How do you grip a surface whose helices offer mostly alanines and other nonpolar side chains, interspersed with histidines and flanked by polar and charged loops? A binder has to cover the greasy parts without stranding polar groups. That is the problem posed by this site on the VapC45 PIN like domain-containing protein from Nocardiaceae. All structures and binding effects described here are computed, and none has been measured.

Target sequence: MKFFLDENLDQTLPKHLESIFTSKKREQPHEFIGVKNIDAKGVADVALFPLAAQARVNVFVTGDINQMKRPLERRACRDAGLHWLGVHLETKARGYHVLAGPAAALIHGLPFVLDRLEQSTQPQLFLLRKLERNFTQAFKLTEDL

The starting design, a 65-residue minibinder that meets the target with two helices: MSDREEFIRFLEVIIEIFEDLIAHYERLLEANRGNPEARERIRARIEFARESKAEIIELLEEVEQ

Computed backbone of the complex, before any changes:
């Protein structure tokens, strides 16, 4: 699967996540890219979805957890054929924990996303639970786009 | 800092996050001594966090070799 990390996520994350998910324990490598990989720095959200689709992204990952509540952005994401994955940002963290908090949530939650995607035939919306609230379910919300 | 050193530091911080999470849940477990149902749910959270932590520790050990 190919994941695109939106500009509101730290742009060093794609490299780190790719290294984690390409380790010898993973059966299939996953690709993680950021805004520079598709020359999309500063591009408005609605226009960003088709650019990501042109780059053959499968999953759009963002820290803007309310993005899919906005009708134009939701429609653009669905029309681009993208799955959407929301991740909570670390608003109370400082230093390197600002980077690592969303990463830990993704490391913990992506196996559940991938399991759901194996059975999906249309674009899906996933909103990951905050890590501290992850009981036995990875998602706060999951639905068809 | 080299790419390898940066990745090691990143993994170390992730391990710290899971350690803090486990410590949080252990305090919550103690605070719920009279509630067996809540304690069972909290123990499941601890187990899940420990499994995630163990995965990252193993990866860190591989990278450090």
């Amino acid at each position: 699967m190919k994941f695109f990390l939106d500009e509101n996520l730290d742009q060093t994350l794609p490299k780190h996540l790719e290294s984690i998910f390409t380790s010898k324990k993973r059966e299939q490598p996953h690709e993680f890219i950021g805004v520079k990989n598709i020359d999309a720095k500063g591009v408005a959200d609605v226009a960003l979805f088709p650019l990501a689709a042109q780059a053959r992204v499968n999953v759009f990952v963002t820290g803007d957890i309310n993005q899919m509540k906005r009708p134009l952005e939701r429609r653009a994401c669905r029309d681009a054929g993208l799955h959407w994955l929301g991740v909570h940002l670390e608003t109370k963290a400082r230093g390197y924990h600002v980077l690592a908090g969303p990463a830990a949530a993704l490391i913990h939650g992506l196996p559940f996303v991938l399991d759901r995607l194996e059975q999906s035939t249309q674009p899906q919306l996933f909103l990951l639970r905050k890590l501290e609230r992850n009981f036995t379910q990875a998602f706060k919300l999951t639905e068809d786009l | 800092m080299s790419d390898r050193e940066e990745f090691i530091r990143f993994l170390e911080v992730i391990i710290e996050i899971f350690e803090d999470l486990i410590a949080h849940y252990e305090r919550l477990l103690e605070a719920n001594r009279g509630n067996p149902e809540a304690r069972e749910r909290i123990r499941a959270r601890i187990e899940f966090a420990r499994e995630s932590k163990a995965e990252i520790i193993e990866l860190l050990e591989e990278v450090e070799q």

Each variant is made from the running best and compared with it. Edits always refer to binder residues.

## A54D

A54D is predicted to leave binding about the same. Neither alanine nor aspartate at this helix 2 position holds a contact with the target, so the new charge has no evident partner. The starting design remains the running best.

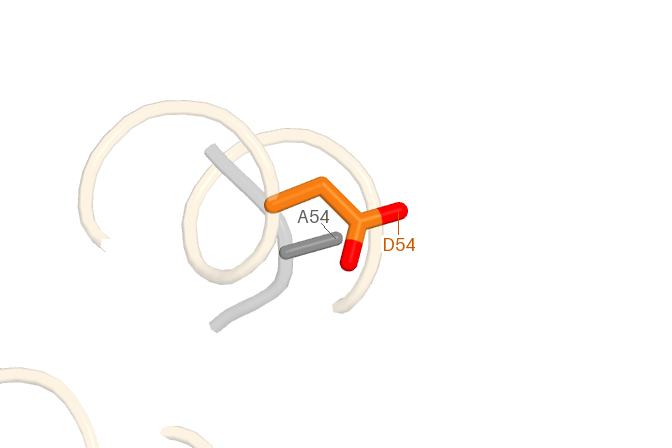
A54D has no target residue near enough to draw; close-ups show old side chains in gray, new ones in orange and target residues in blue. Here and below, any dashes link polar atoms that lie close in one sampled model; only those that persist from model to model count as bonds in the text.

## E16L

The predicted effect of E16L is neutral. In helix 1, the glutamate only grazes target H97, while leucine makes no lasting contact and binder V13 slips off H97. The extra hydrophobicity seems to find nothing to cover, and the edit is dropped.

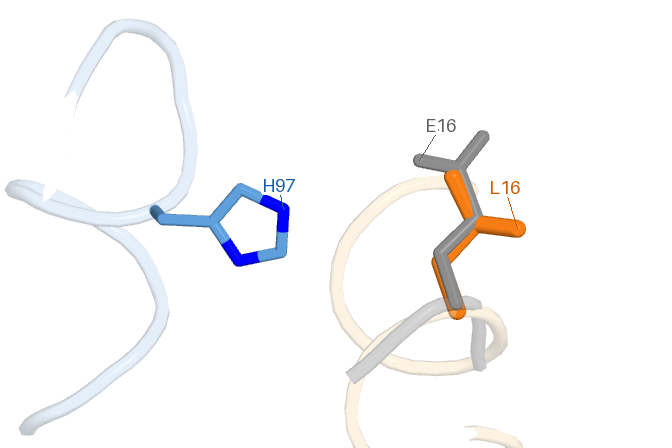
E16L beside target H97.

## E6H

E6H is expected to be a stronger binder. Near the start of helix 1, the glutamate rested against target H16, whereas histidine lies against target Y96 and hydrogen bonds to it. A polar ring plausibly suits tyrosine, which offers both an aromatic face and a hydroxyl. Elsewhere, binder R45 gains hydrogen bonds to target N134 and the T136 backbone, while binder D3 loses its salt bridge to target K15. This becomes the running best.

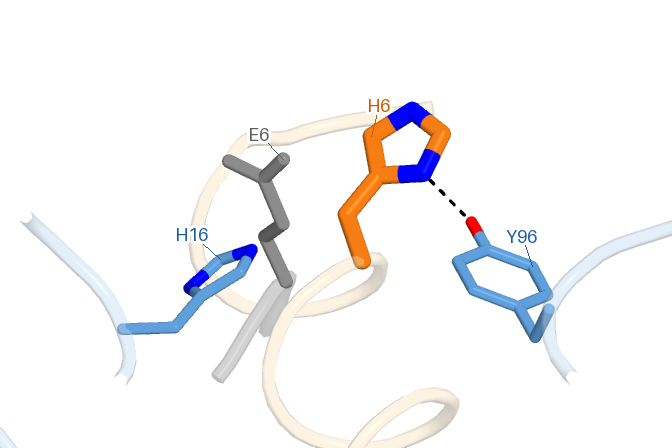
E6H with target H16 and Y96.

## F10L/R45L

F10L/R45L gives a predicted loss. In helix 1, F10 spans target L13, H16, I20, L99, A100 and A103, but leucine reaches only H16, L99 and A100. In helix 2, L45 keeps target F135 but gives up F112 and the arginine's hydrogen bonds to the target loop. Either edit could be responsible, and neither is kept.

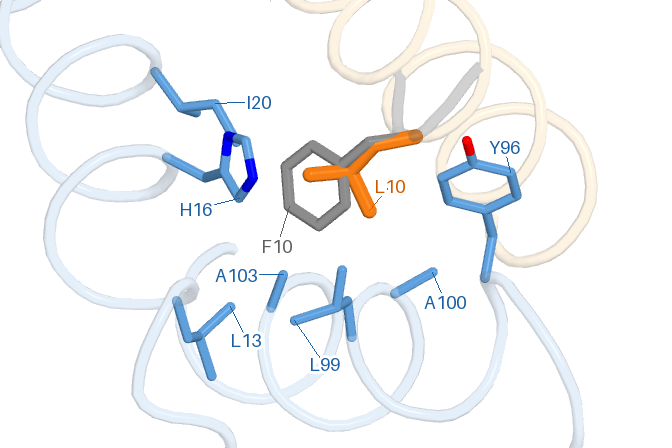
F10L among target L13, H16, I20, Y96, L99, A100 and A103.

## H6V/R9M

H6V/R9M is predicted to bind far more weakly and is discarded. Both original helix 1 residues lean on target Y96, and valine cannot supply the histidine's hydrogen bond. The variant has no reliable modelled placement, so its new contacts are unknown.

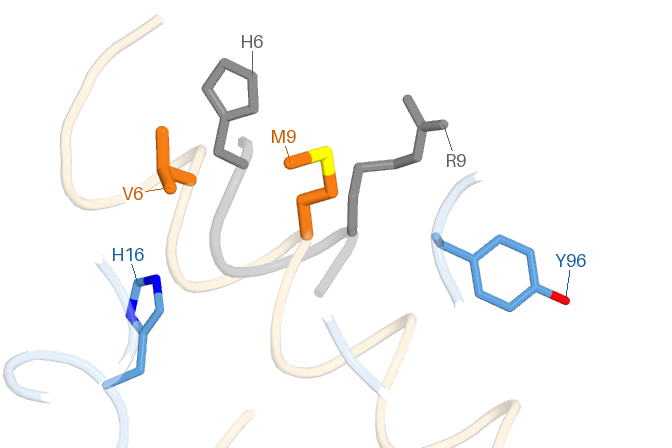
H6V/R9M near target H16 and Y96.

## E55T

E55T is predicted to bind worse. The helix 2 glutamate forms a salt bridge with target R26, while the short, neutral threonine holds no contact. Losing that pairing is a likely cause, though threonine is also a poorer helix former. E55 stays.

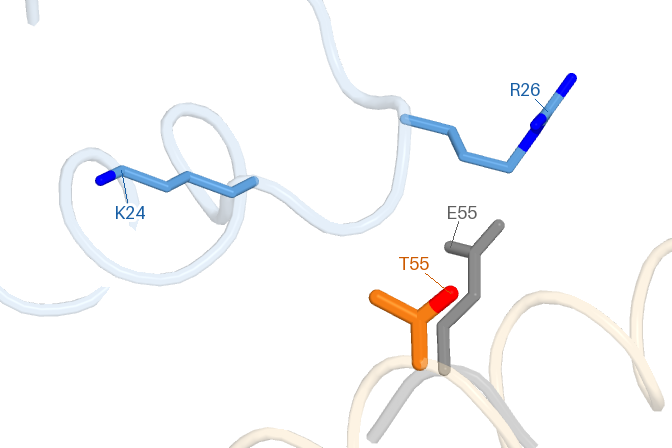
E55T near target K24 and R26.

## F10R/Y25F/E55Q

F10R/Y25F/E55Q brings a large predicted loss and is set aside. No trustworthy complex emerges, so any explanation rests on the old contacts. Arginine puts a charge where F10 covered a largely nonpolar patch, phenylalanine lacks the hydroxyl that linked Y25 in helix 1 to the target L131 backbone, and glutamine cannot form a salt bridge with target R26.

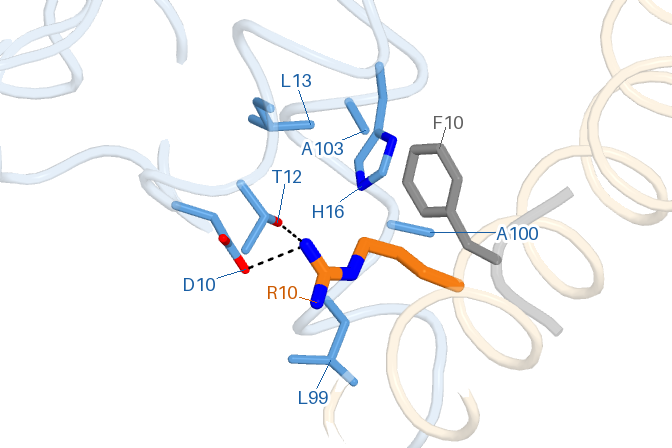
F10R near target L13, H16, L99, A100 and A103.

## S52G

S52G is expected to be a much weaker binder, with no dependable docked position. In the running best, S52 has no persistent target contact, so contacts do not explain this. Glycine's flexibility may destabilize helix 2. The serine is retained.

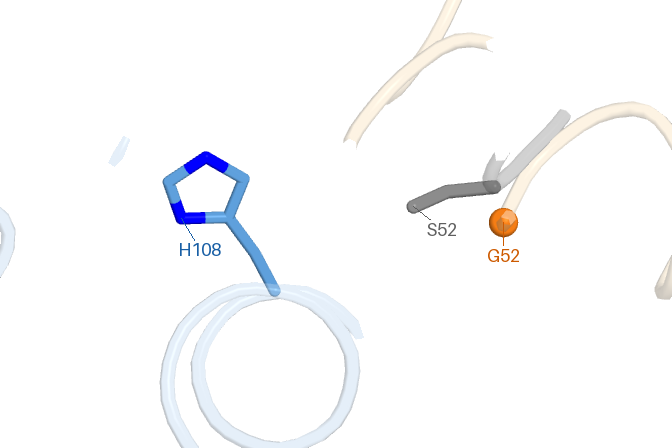
S52G near target H108.

## L21M/L28F

For L21M/L28F, the predicted effect is negative. In helix 1, M21 keeps the leucine's contact with target L131 and adds H108, while F28 sits on target F135 just as L28 did. These contacts reveal no cause for the decline, and both leucines stay.

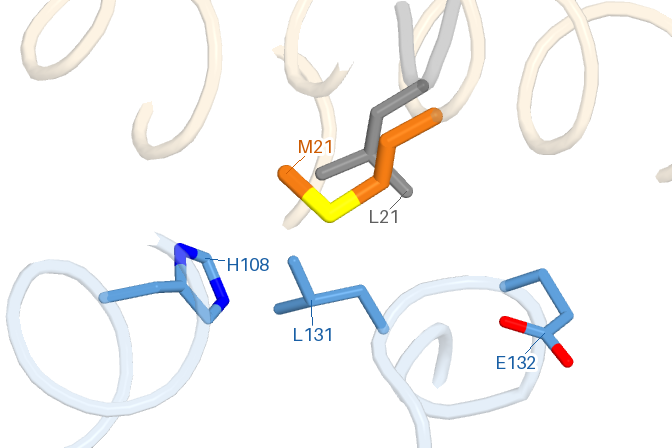
L21M with target H108, L131 and E132.

## R9M/I14L/A44R

R9M/I14L/A44R is predicted to bind much more tightly. In helix 1, M9 covers target Y96 as the arginine did, but without a charge. L14 keeps the isoleucine's contacts with target A100 and I107 and adds A103 and A104, so its shape may fit this alanine-rich surface better. Position 44 in helix 2 has no stable target contact before or after.

Binder L21 and Y25 also engage target H108, while binder I17 leaves target A104. No edit can take sole credit, and all three enter the running best. Since methionine is tolerated at 9 here, H6V becomes the likelier culprit in H6V/R9M.

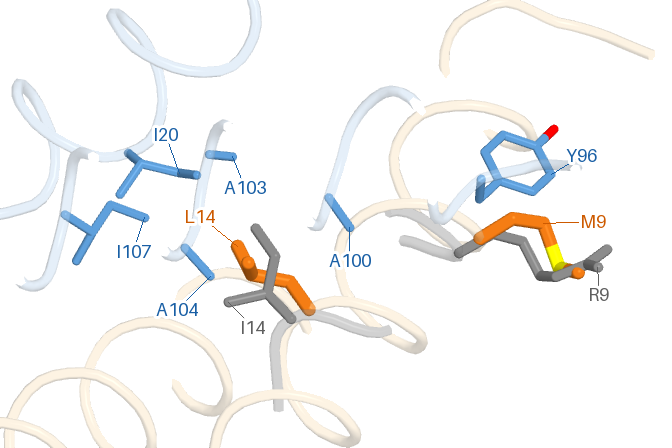
I14L and R9M with target I20, Y96, A100, A103, A104 and I107.

## D3E/E58D

D3E/E58D leaves predicted binding essentially unchanged. Neither original residue holds a contact in the running best, whereas E3 in helix 1 pairs with target K15 and D58 in helix 2 with target K25. Salt bridges at an interface's edge often add little, because water already satisfies the charges. The edits are not carried forward.

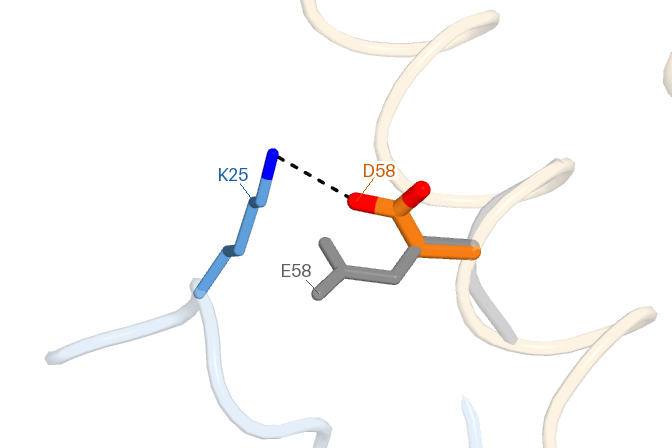
E58D beside target K25.

## L11K/R41L/I56V

L11K/R41L/I56V is predicted to bind far worse and is not adopted. Lysine brings a charge to the helix 1 position that covered target I20. In helix 2, R41 rested on target T136, and I56 just brushed target I107. The charge is a reasonable suspect, but with no credible modelled complex and three edits at once, that is a guess.

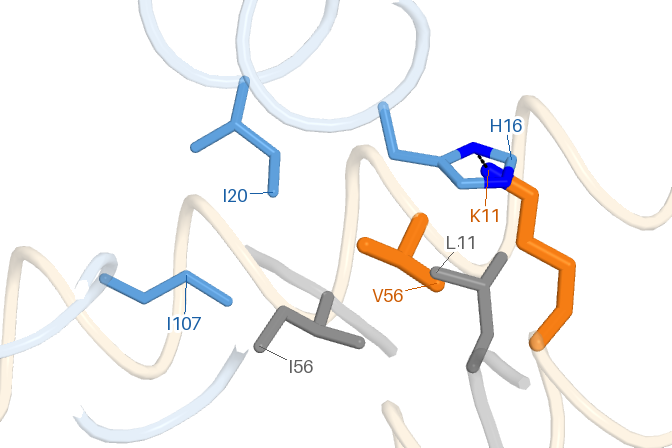
L11K and I56V near target H16, I20 and I107.

## H6M/F18Y/F48Q

The predicted effect of H6M/F18Y/F48Q is strongly negative. M6 loses the hydrogen bond to target Y96 and hardly reaches the ring. In helix 1, Y18 keeps target I107 but trades A104 for a hydrogen bond to the H108 backbone. In helix 2, Q48 still meets target F112, now with a polar side chain. Binder L14 and L21 also lose contacts, suggesting a poorer nonpolar fit overall. The running best stands.

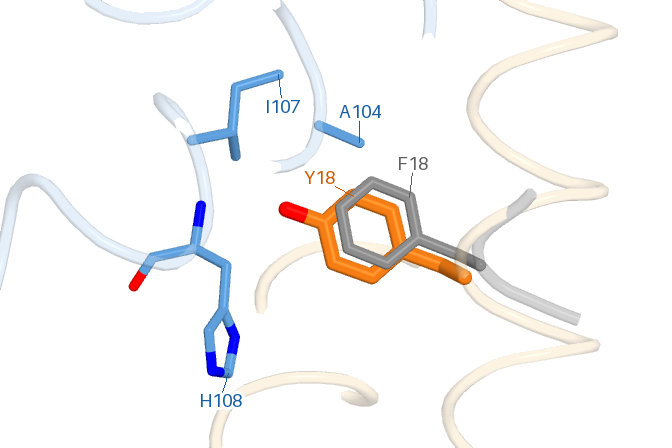
F18Y with target A104, I107 and H108.

## H6E/V13A/R45M

H6E/V13A/R45M is expected to be a weaker binder. E6 touches target Y96 without the hydrogen bond, and the smaller A13 in helix 1 keeps target Y96 and H97 but loses A100. M45 lies on target H108 and F112, abandoning the arginine's hydrogen bonds to target N134 and the T136 backbone. A new hydrogen bond from binder E16 to target H97 apparently does not compensate, and none of the edits is kept.

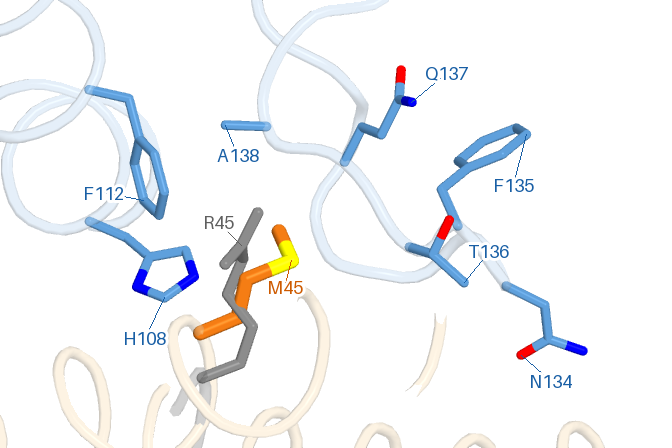
R45M near target H108, F112 and residues N134 to A138.

## L11F/L14M

A large predicted loss follows L11F/L14M, and the model cannot place the binder with confidence. L11 covered target I20, and L14 fitted against target A100, A103, A104 and I107. A bulkier ring or a longer chain may crowd this surface, so staying hydrophobic is apparently not enough. Both leucines remain.

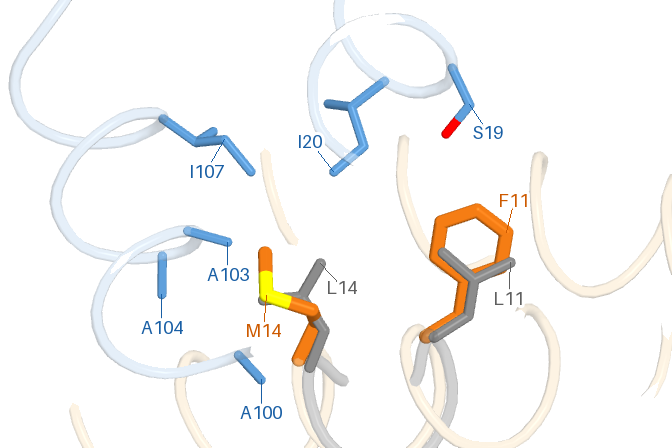
L14M and L11F near target S19, I20, A100, A103, A104 and I107.

## E55D/I56S/L59Y

E55D/I56S/L59Y is predicted to bind much more weakly. In helix 2, D55 forms a salt bridge with target R26, which E55 does not hold in the current running best. S56 loses the isoleucine's faint contact with target I107, and Y59 leaves target I20 to hydrogen bond with S19. The polar gains probably fail to repay the lost nonpolar cover, and the variant is dropped.

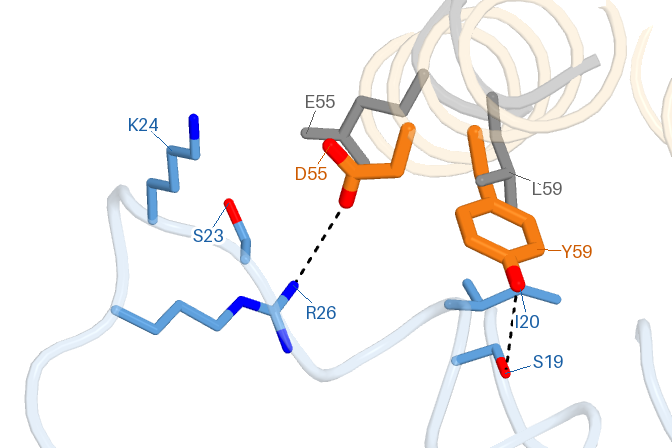
L59Y and E55D with target S19, I20, S23, K24 and R26.

## H24A/F48M

H24A/F48M gives a predicted gain. In helix 1, alanine gives up the histidine's packing and backbone hydrogen bond with target E132. Where F48 met only target F112, the flexible methionine reaches H108, P111 and F112. Binder F18 also gains target H108, and binder E58 pairs with target K25. Broader packing may outweigh the lost bond, although neither edit is tested alone. Both join the running best.

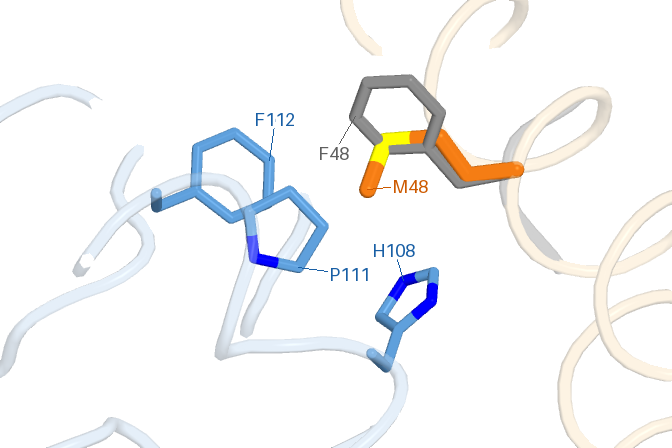
F48M with target H108, P111 and F112.

## H6Q/F10L

H6Q/F10L is predicted to bind worse and is not retained. Q6 still touches target Y96, but hydrogen bonds to target H16 instead. L10 loses the phenylalanine's reach to target I20 and A103. This echoes the earlier changes at both positions, without separating their effects.

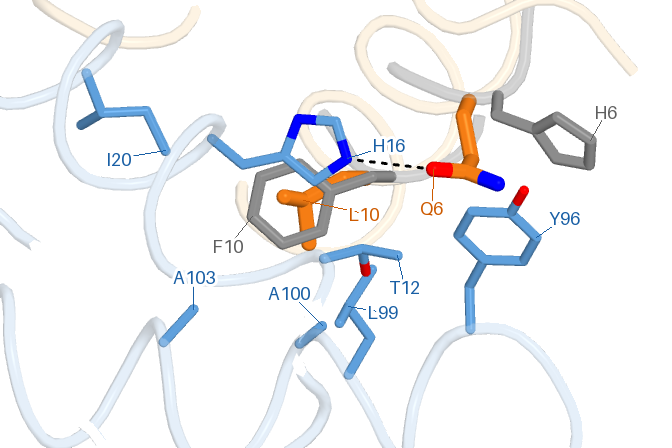
F10L and H6Q with target H16, I20, Y96, L99, A100 and A103.

## What the predictions favor

The overall best design carries E6H/R9M/I14L/H24A/A44R/F48M. It has a confidently modelled interface and is predicted to bind far better than the start.

Its sequence: MSDREHFIMFLEVLIEIFEDLIAAYERLLEANRGNPEARERIRRRIEMARESKAEIIELLEEVEQ

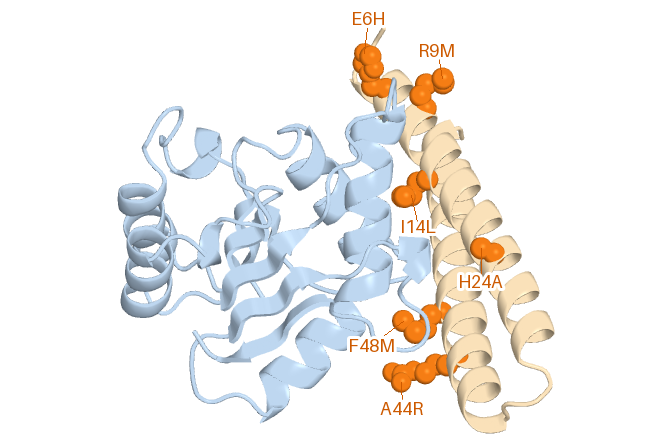
The final complex, with the target in pale blue, the binder in pale orange and side chains that differ from the start as orange spheres.

The predictions favor a closely fitted nonpolar face on binder helix 1: phenylalanine at 10 across target H16, I20, L99, A100 and A103, leucine at 11 on I20, leucine at 14 over the alanines and I107, and phenylalanine at 18 by A104, I107 and H108. On helix 2, they favor flexible methionine at 48 against target P111 and F112, and leucine at 59 on I20. These preferences all come from combined edits, so each is tentative.

Around that core, the models prefer histidine at binder position 6 for target Y96, arginine at 45 for the target loop around N134, and glutamate at 55 near target R26. They argue against charge or extra bulk in the nonpolar face, shrinking F10, glycine at 52, and trading nonpolar cover for polar contacts at the rim.